User: A phenylalanine on a helix, with two more close by, marks this site on a sigma-70 family RNA polymerase sigma factor.

The target sequence is: MASVTEEPEAGVDSLPIDVELISGITDDVLKMELSTSTREDIDFKTTRGIGFLRLLLAEELGANDDDDVMDLFHQAYKLLDLTSRPGRQTPSFTAFFFMREVANLTRRLMWVYVERNGGALQ

The starting 88-residue minibinder is: SKVVLLTLNVTDKNGKEYEVNLEVIDGRIAQIAVIDKKTNETLKRGRDKNGNYVTDDQVLALIEKAGLTPEEAKEILALIKAAIKAAQ

Computed backbone of the complex, before any changes:
Amino acid sequence: MASVTEEPEAGVDSLPIDVELISGITDDVLKMELSTSTREDIDFKTTRGIGFLRLLLAEELGANDDDDVMDLFHQAYKLLDLTSRPGRQTPSFTAFFFMREVANLTRRLMWVYVERNGGALQ
Amino acid sequence: SKVVLLTLNVTDKNGKEYEVNLEVIDGRIAQIAVIDKKTNETLKRGRDKNGNYVTDDQVLALIEKAGLTPEEAKEILALIKAAIKAAQ
Repeated sequence: MASVTEEPEAGVDSLPIDVELISGITDDVLKMELSTSTREDIDFKTTRGIGFLRLLLAEELGANDDDDVMDLFHQAYKLLDLTSRPGRQTPSFTAFFFMREVANLTRRLMWVYVERNGGALQ
Repeated sequence: SKVVLLTLNVTDKNGKEYEVNLEVIDGRIAQIAVIDKKTNETLKRGRDKNGNYVTDDQVLALIEKAGLTPEEAKEILALIKAAIKAAQ
């Protein structure tokens, strides 16, 4: 029974982050090779990675109480700044490494999420 | 301008594998990055702050900051130059 949320419930969080999906997608990105990647695929993976990043940033990760997490949030907000986003005139090299930065930061926030949401490190 | 994307796979004296990625414009290095092949971590990435091409000294410094020795950096720079020449 997926929770079909009609109204915000007091104290009810959003659906759990799909850690396996995020981990798989970001791992695939980080294994991509520059010289054989198309710009179209780079841009697609970047857009998808930004979506994951936003999902993780919306979660309670304790940034106000943890300087390392706060630093990750600051890095994420810099990547999400529209002036940082690759455009049509951005070189493919730059777009490729931006894609990787999004993936890496997403993974780091994902690990924070896992640690805070039940000690899945076990 | 002719843009070429090059990837070199290199191994240090301890057997650790790296991927050196280059954006080459008109035979000159515009951007460089070094990736740890085992972890897929981007160890260092660089370009000239003023939009100029990356100099040999800048390449050497970046490779050393990525964790390689000065001797290894010199060898890799030579491989880079050979790869650029072959791609002309």

How do the two meet?

Reply: The binder's sheet covers the target's Phe97, its helical neighbours Phe93 and Arg100, and Leu34 in a loop between Glu33 and Ser35. Every structure and binding outcome here is a prediction, with no measurement behind it. Each design mutates the best binder so far, called the parent sequence.

User: Classify the effect of threonine 7 to histidine with arginine 47 to histidine: enhancing, neutral or detrimental?

Reply: Strongly detrimental, by prediction. The binder's Thr7, on the first strand, only grazes the target's loop, as does His7, while loop position 47 loses a faint contact with the target's Thr94. The binder's Asn21 also leaves the target's Leu34. A bulkier residue 7 may unsettle the sheet, but these mutations cannot be separated.

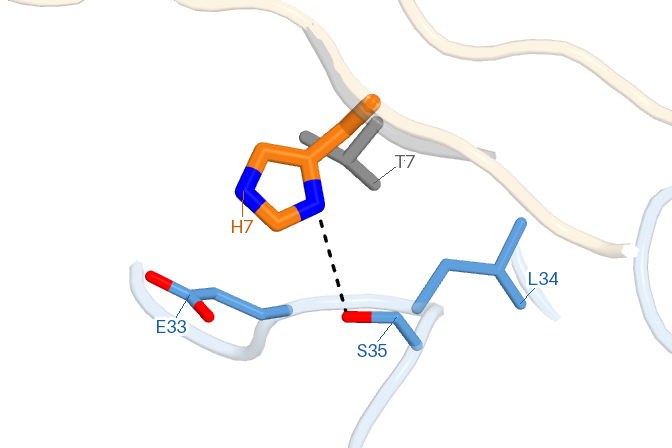
Threonine 7 to histidine beside the target's Glu33, Leu34 and Ser35, with the old side chain gray, the new one orange and target residues blue. Each close-up shows one of several predicted models, with close polar atoms joined by dashes; the text goes by what most predictions agree on, which may be fewer bonds.

User: Characterise the binding outcome of asparagine 9 to lysine with asparagine 21 to aspartate.

Reply: Improved binding is predicted, and this becomes the parent sequence. On the first strand, Asn9 has no lasting partner, whereas Lys9 forms a salt bridge with the target's Glu33. On the second, Asp21 lies against the target's Leu34 and Phe97, just as Asn21 does. The new charge pair is a plausible cause, though neither mutation appears alone.

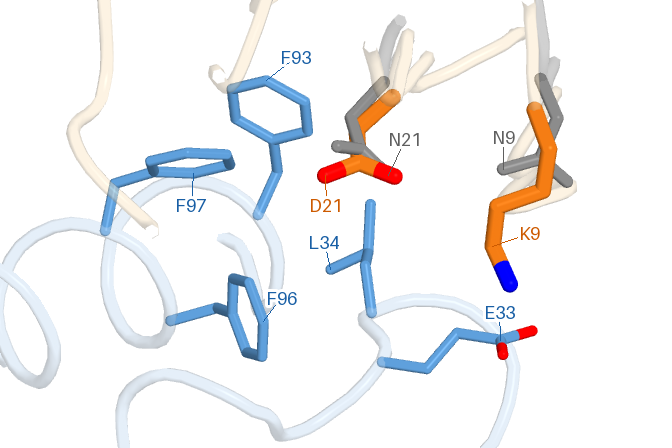
Asparagine 21 to aspartate and asparagine 9 to lysine, with the target's Glu33, Leu34 and Phe97.

User: How does leucine 5 to tryptophan with arginine 45 to lysine change binding?

Reply: It sharply erodes predicted binding. The first strand's Leu5 touches the target's Leu34, and Trp5 reaches Ser92 and Phe93 as well. On the fourth strand, Lys45 gives up arginine's contact with the target's Phe97, which Lys44 picks up. Hydrogen bonds to the target's Ser35 and Arg100 disappear, while one forms to Asn104, so the large ring may gain its contacts by shifting the sheet.

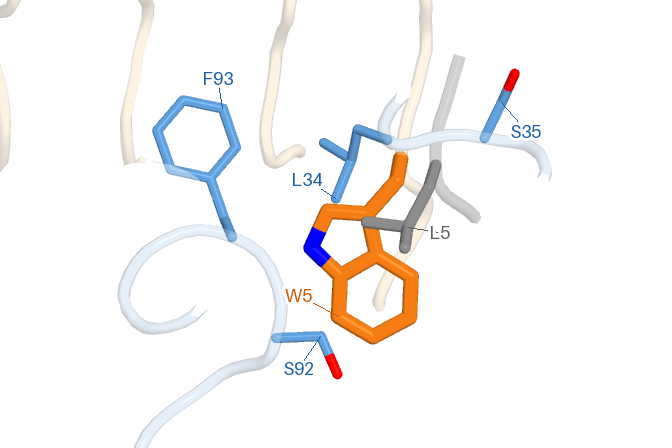
Leucine 5 to tryptophan among the target's Leu34, Ser35, Ser92 and Phe93.

User: Is a design with leucine 5 to serine, alanine 33 to phenylalanine, threonine 42 to glutamine and arginine 45 to tyrosine predicted to bind more strongly?

Reply: No, it is predicted to bind far more weakly. In the parent sequence, Leu5 covers the target's Leu34 and the other three meet its Phe97. The mutant cannot be placed reliably, so its contacts are unknown and no single mutation takes the blame.

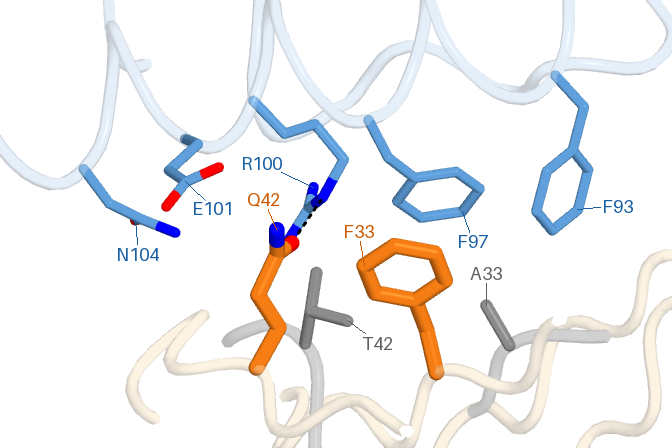
Threonine 42 to glutamine and alanine 33 to phenylalanine, with the target's Phe93, Phe97 and Arg100.

User: Compare glutamate 23 to methionine plus asparagine 40 to tyrosine with the parent sequence: which binds more tightly?

Reply: The parent sequence, by a wide predicted margin. Its Glu23, on the second strand, rests on the target's Phe93, while its Asn40 touches the target's Leu30 and makes a backbone hydrogen bond to Arg100. Both replacements are more hydrophobic, but no dependable complex emerges to explain the loss.

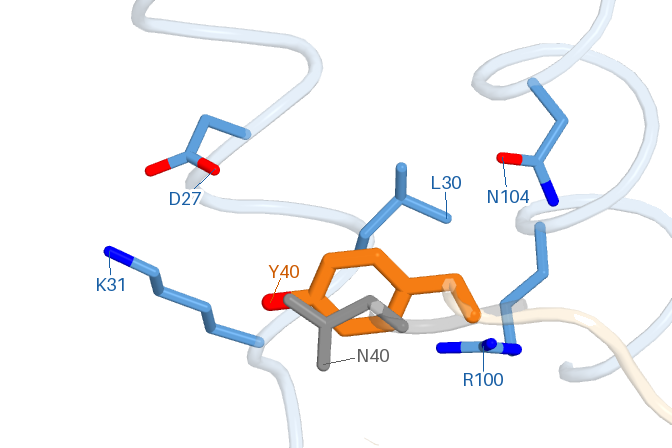
Asparagine 40 to tyrosine, overlaid on the parent's pose, near the target's Leu30, Arg100 and Asn104.

User: Is leucine 5 to tyrosine enhancing, neutral or detrimental?

Reply: Detrimental to predicted affinity. Tyr5 keeps the target's Leu34, adds Ser92 and Phe93, and hydrogen-bonds to the Ser92 backbone. Elsewhere, the binder's Thr7 gains a bond to the target's Ser35 backbone, and its Thr42 loses one to the target's Arg100. As with tryptophan, more contact need not mean a better fit.

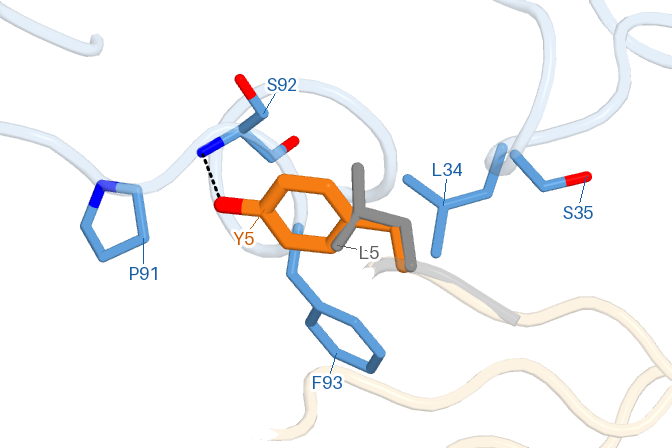
Leucine 5 to tyrosine beside the target's Leu34, Ser92 and Phe93.

User: What is the binding outcome of leucine 60 to glutamate?

Reply: Essentially unchanged binding is expected, so the parent sequence stays. Position 60 lies in the binder's first helix, where neither side chain keeps contact with the target, which probably explains why the added charge matters little.

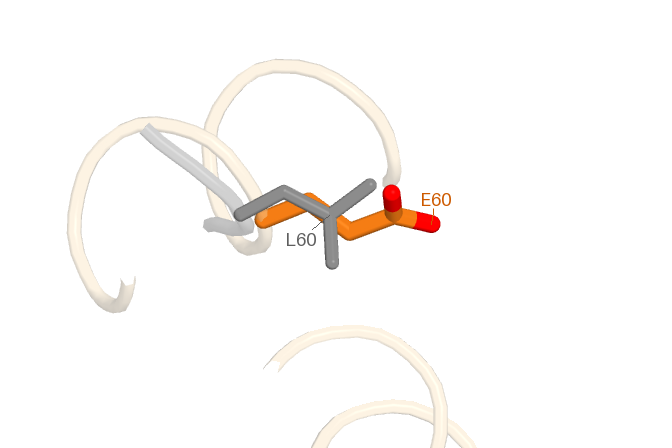
Leucine 60 to glutamate, with no target residue near enough to draw.

User: Explain briefly how glutamate 41 to aspartate changes binding.

Reply: It leaves modelled binding about as it is, and is not kept. The fourth strand's Glu41 skims the target's Arg100 and Arg108. The shorter Asp41 retains the charge and skims only Arg100, so little seems to be at stake.

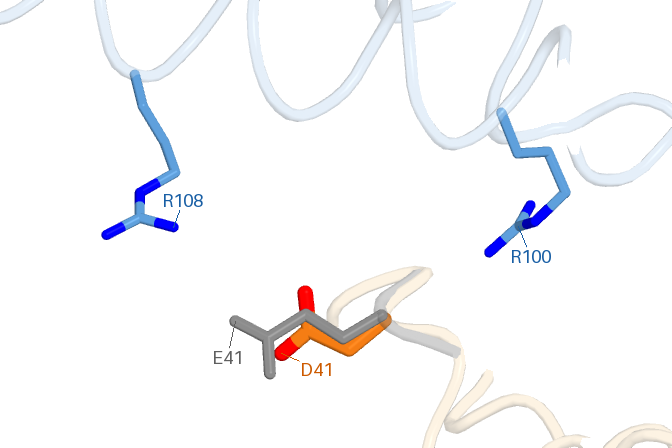
Glutamate 41 to aspartate near the target's Arg100 and Arg108.

User: Is asparagine 40 to glycine predicted to strengthen binding?

Reply: No, the prediction is comparable, and Asn40 stays. Glycine gives up packing with the target's Leu30 and the backbone bond to Arg100. The binder's Thr42 bond and Arg45 packing also go, but its Ala33 gains the target's Phe93 and its Lys44 gains Phe97. These exchanges may roughly cancel.

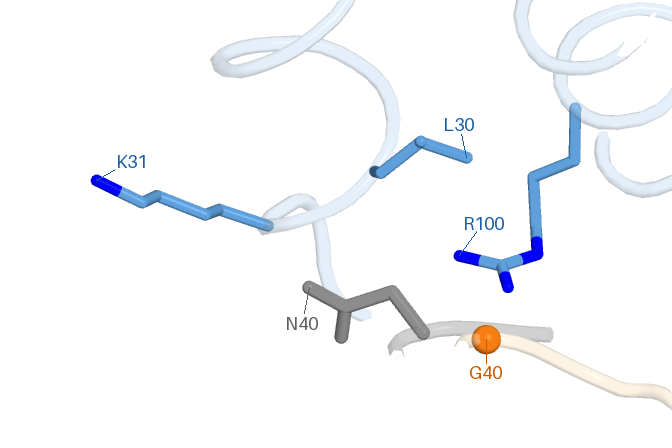
Asparagine 40 to glycine, with the target's Leu30, Lys31 and Arg100.

User: Which binds more tightly, the parent sequence or a design with aspartate 21 to phenylalanine and alanine 33 to lysine?

Reply: The parent sequence is predicted to, by far. Its Asp21 and Ala33 sit on adjacent strands, both against the target's Phe97. The mutant has no trustworthy docked arrangement, perhaps because larger side chains leave no room for that ring.

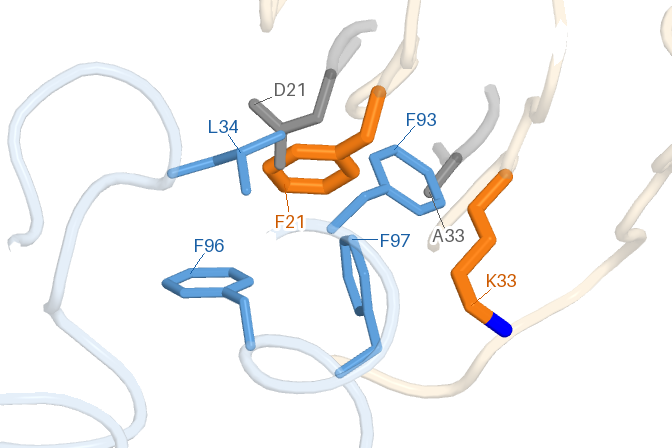
Aspartate 21 to phenylalanine and alanine 33 to lysine, with the target's Leu34, Phe93 and Phe97.

User: Classify the effect of arginine 45 to tyrosine alone.

Reply: Enhancing, in the prediction, and it joins the parent sequence. Arg45 leans on the target's Phe97, yet Tyr45 has no stable target contact. The binder's Lys44 takes up Phe97 and its Thr7 bonds to the target's Ser35 backbone, while the target's Arg100 loses two hydrogen bonds and has the binder's like-charged Lys37 nearby. These mixed changes do not clearly explain the gain.

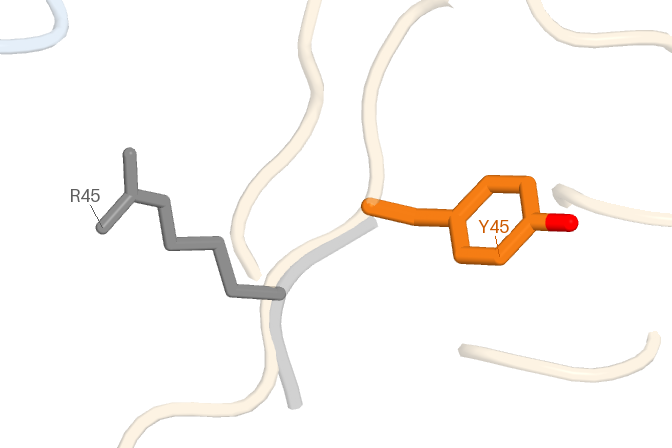
Arginine 45 to tyrosine, with the old binder overlaid on the new pose and no target residue near enough to draw.

User: Characterise the outcome of aspartate 21 to methionine with alanine 33 to valine.

Reply: Severely impaired binding is predicted. In the parent sequence, Asp21 meets the target's Leu34 and Phe97, and Ala33 meets its Phe93 and Phe97. Hydrophobic replacements might seem suitable, but the mutant finds no reliable placement. Crowding at either position is again a possible reason.

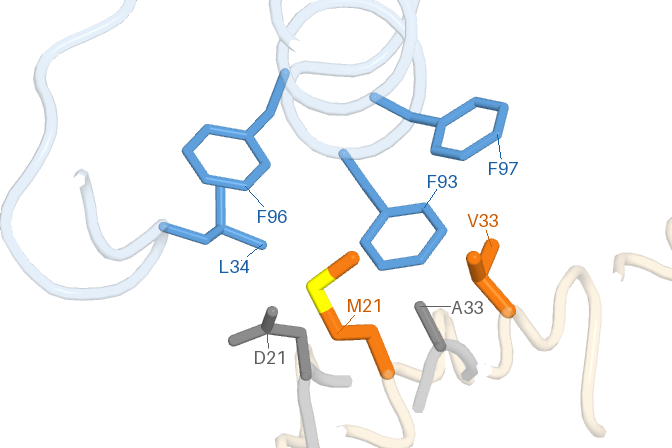
Aspartate 21 to methionine and alanine 33 to valine, with the target's Leu34, Phe93 and Phe97.

User: How do threonine 7 to serine, glutamine 31 to asparagine, isoleucine 32 to valine and tyrosine 45 to arginine together change binding?

Reply: They boost predicted binding, and all four are carried forward. Ser7 preserves threonine's contact with the target's Glu33 and its hydrogen bonds to the Ser35 side chain and backbone. On the third strand, Asn31 keeps the target's Phe93 but loses glutamine's bond to Thr94, and Val32, like isoleucine, only brushes Phe93. Neither residue at binder position 45 holds the target here. The contacts leave the improvement unexplained.

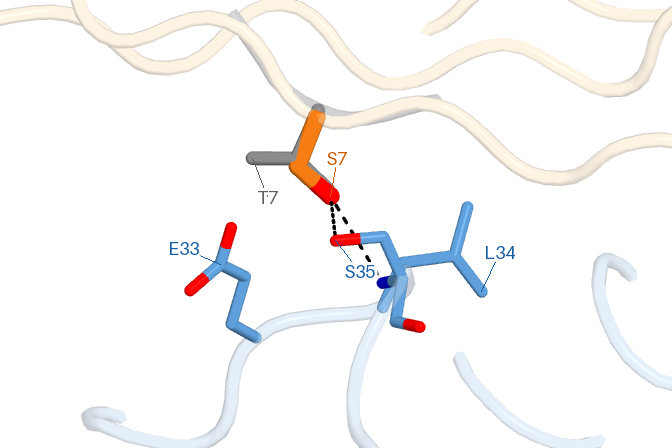
Threonine 7 to serine beside the target's Glu33, Leu34 and Ser35.

User: Is stronger binding predicted for leucine 5 to glutamate, serine 7 to arginine, asparagine 31 to phenylalanine and threonine 42 to isoleucine?

Reply: No, much weaker binding is predicted. The parent's Leu5 and Ser7 hold the target's loop, while its Asn31 and Thr42 meet the target's Phe93 and Phe97, respectively. Putting a charge against the target's Leu34 or removing the serine hydroxyl could be costly, but the mutant's position is too uncertain to tell.

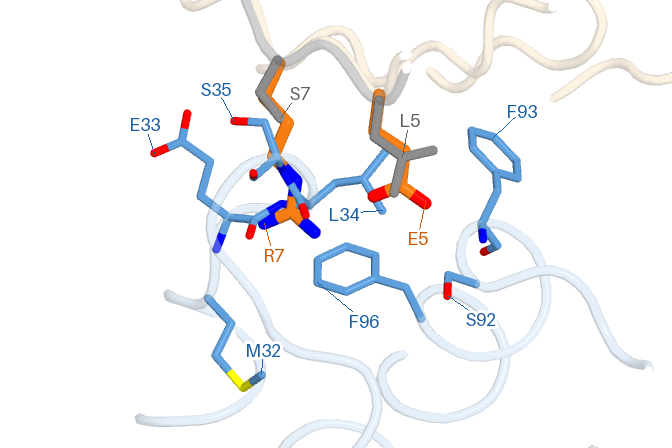
Leucine 5 to glutamate and serine 7 to arginine, overlaid on the parent's pose, near the target's Glu33, Leu34, Ser35 and Phe93.

User: Compare serine 7 to leucine with the parent sequence: which binds more tightly?

Reply: The parent sequence, with a large computed advantage. Leu7 still touches the target's Glu33, but both hydrogen bonds to Ser35 vanish, as does the bond from the binder's Lys37 to the target's Leu30 backbone. This lone mutation suggests that position 7 needs a hydroxyl, a small size, or both.

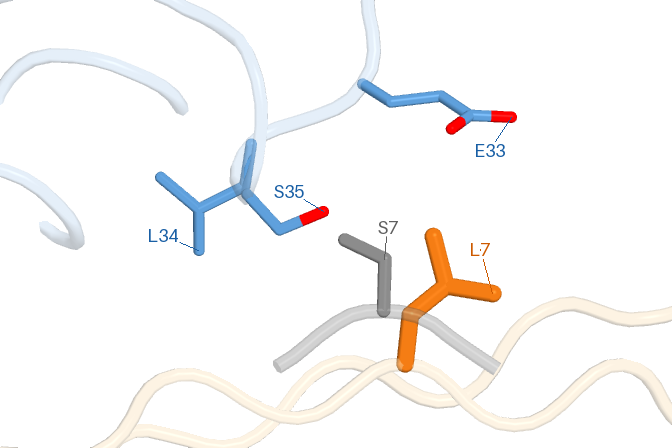
Serine 7 to leucine beside the target's Glu33, Leu34 and Ser35.

User: Classify leucine 6 to methionine, serine 7 to histidine, glutamate 23 to valine and alanine 33 to leucine, taken together.

Reply: Highly detrimental to predicted affinity. The parent's Leu6 hardly reaches the target, but its Ser7, Glu23 and Ala33 engage the target's Ser35, Phe93 and Phe97, respectively. No credible complex is available for the mutant. Bulk at binder positions 7 and 33 echoes earlier losses, without proving the cause.

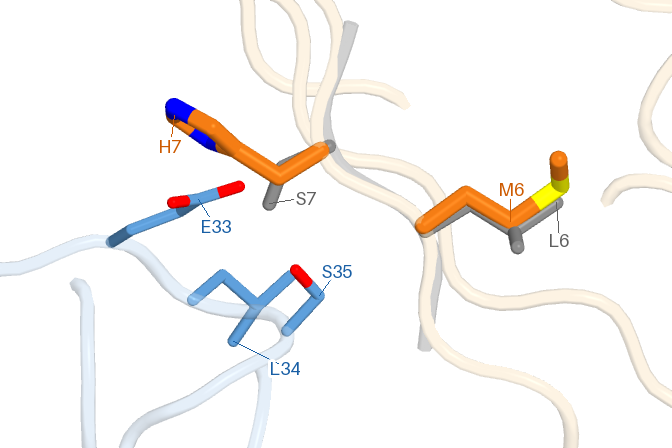
Serine 7 to histidine and leucine 6 to methionine, with the target's Glu33, Leu34 and Ser35.

User: Which design is best overall?

Reply: The one carrying Ser7, Lys9, Asp21, Asn31 and Val32, with position 45 back to arginine. It is predicted to be far better than the start, and its interface is modelled with confidence.

Its sequence is: SKVVLLSLKVTDKNGKEYEVDLEVIDGRIANVAVIDKKTNETLKRGRDKNGNYVTDDQVLALIEKAGLTPEEAKEILALIKAAIKAAQ

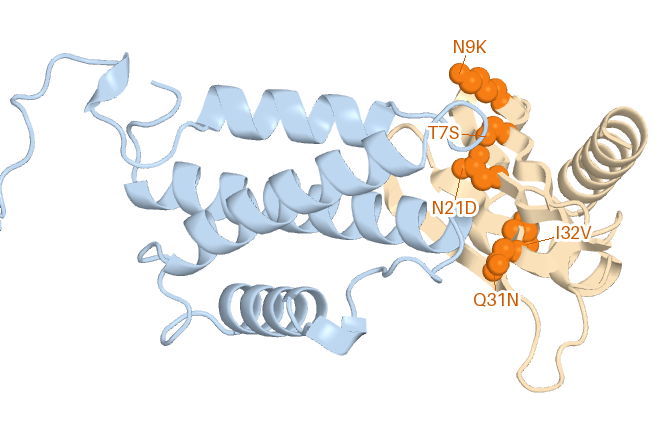
The final complex, with the target pale blue, the binder pale orange and side chains that differ from the start as orange spheres.

User: What does this target want from a binder?

Reply: The predictions favor a sheet that holds both the target's loop and its aromatic helix. At the loop, they favor leucine at binder position 5 against the target's Leu34, a small hydroxyl residue at 7 for Ser35, and lysine at 9 opposite Glu33, a gain seen together with aspartate at 21.

Over the target's Phe97, they favor the binder's compact Asp21 and Ala33, surrounded by Ile35, Thr42 and Lys44, while its Glu23 and Asn31 cover the target's Phe93. Binder positions 40, 41 and 60 each tolerate the single mutation tried. The predictions argue against aromatic rings at 5, bulk at 7 and larger residues at 21 and 33, although that last warning rests only on combined mutations.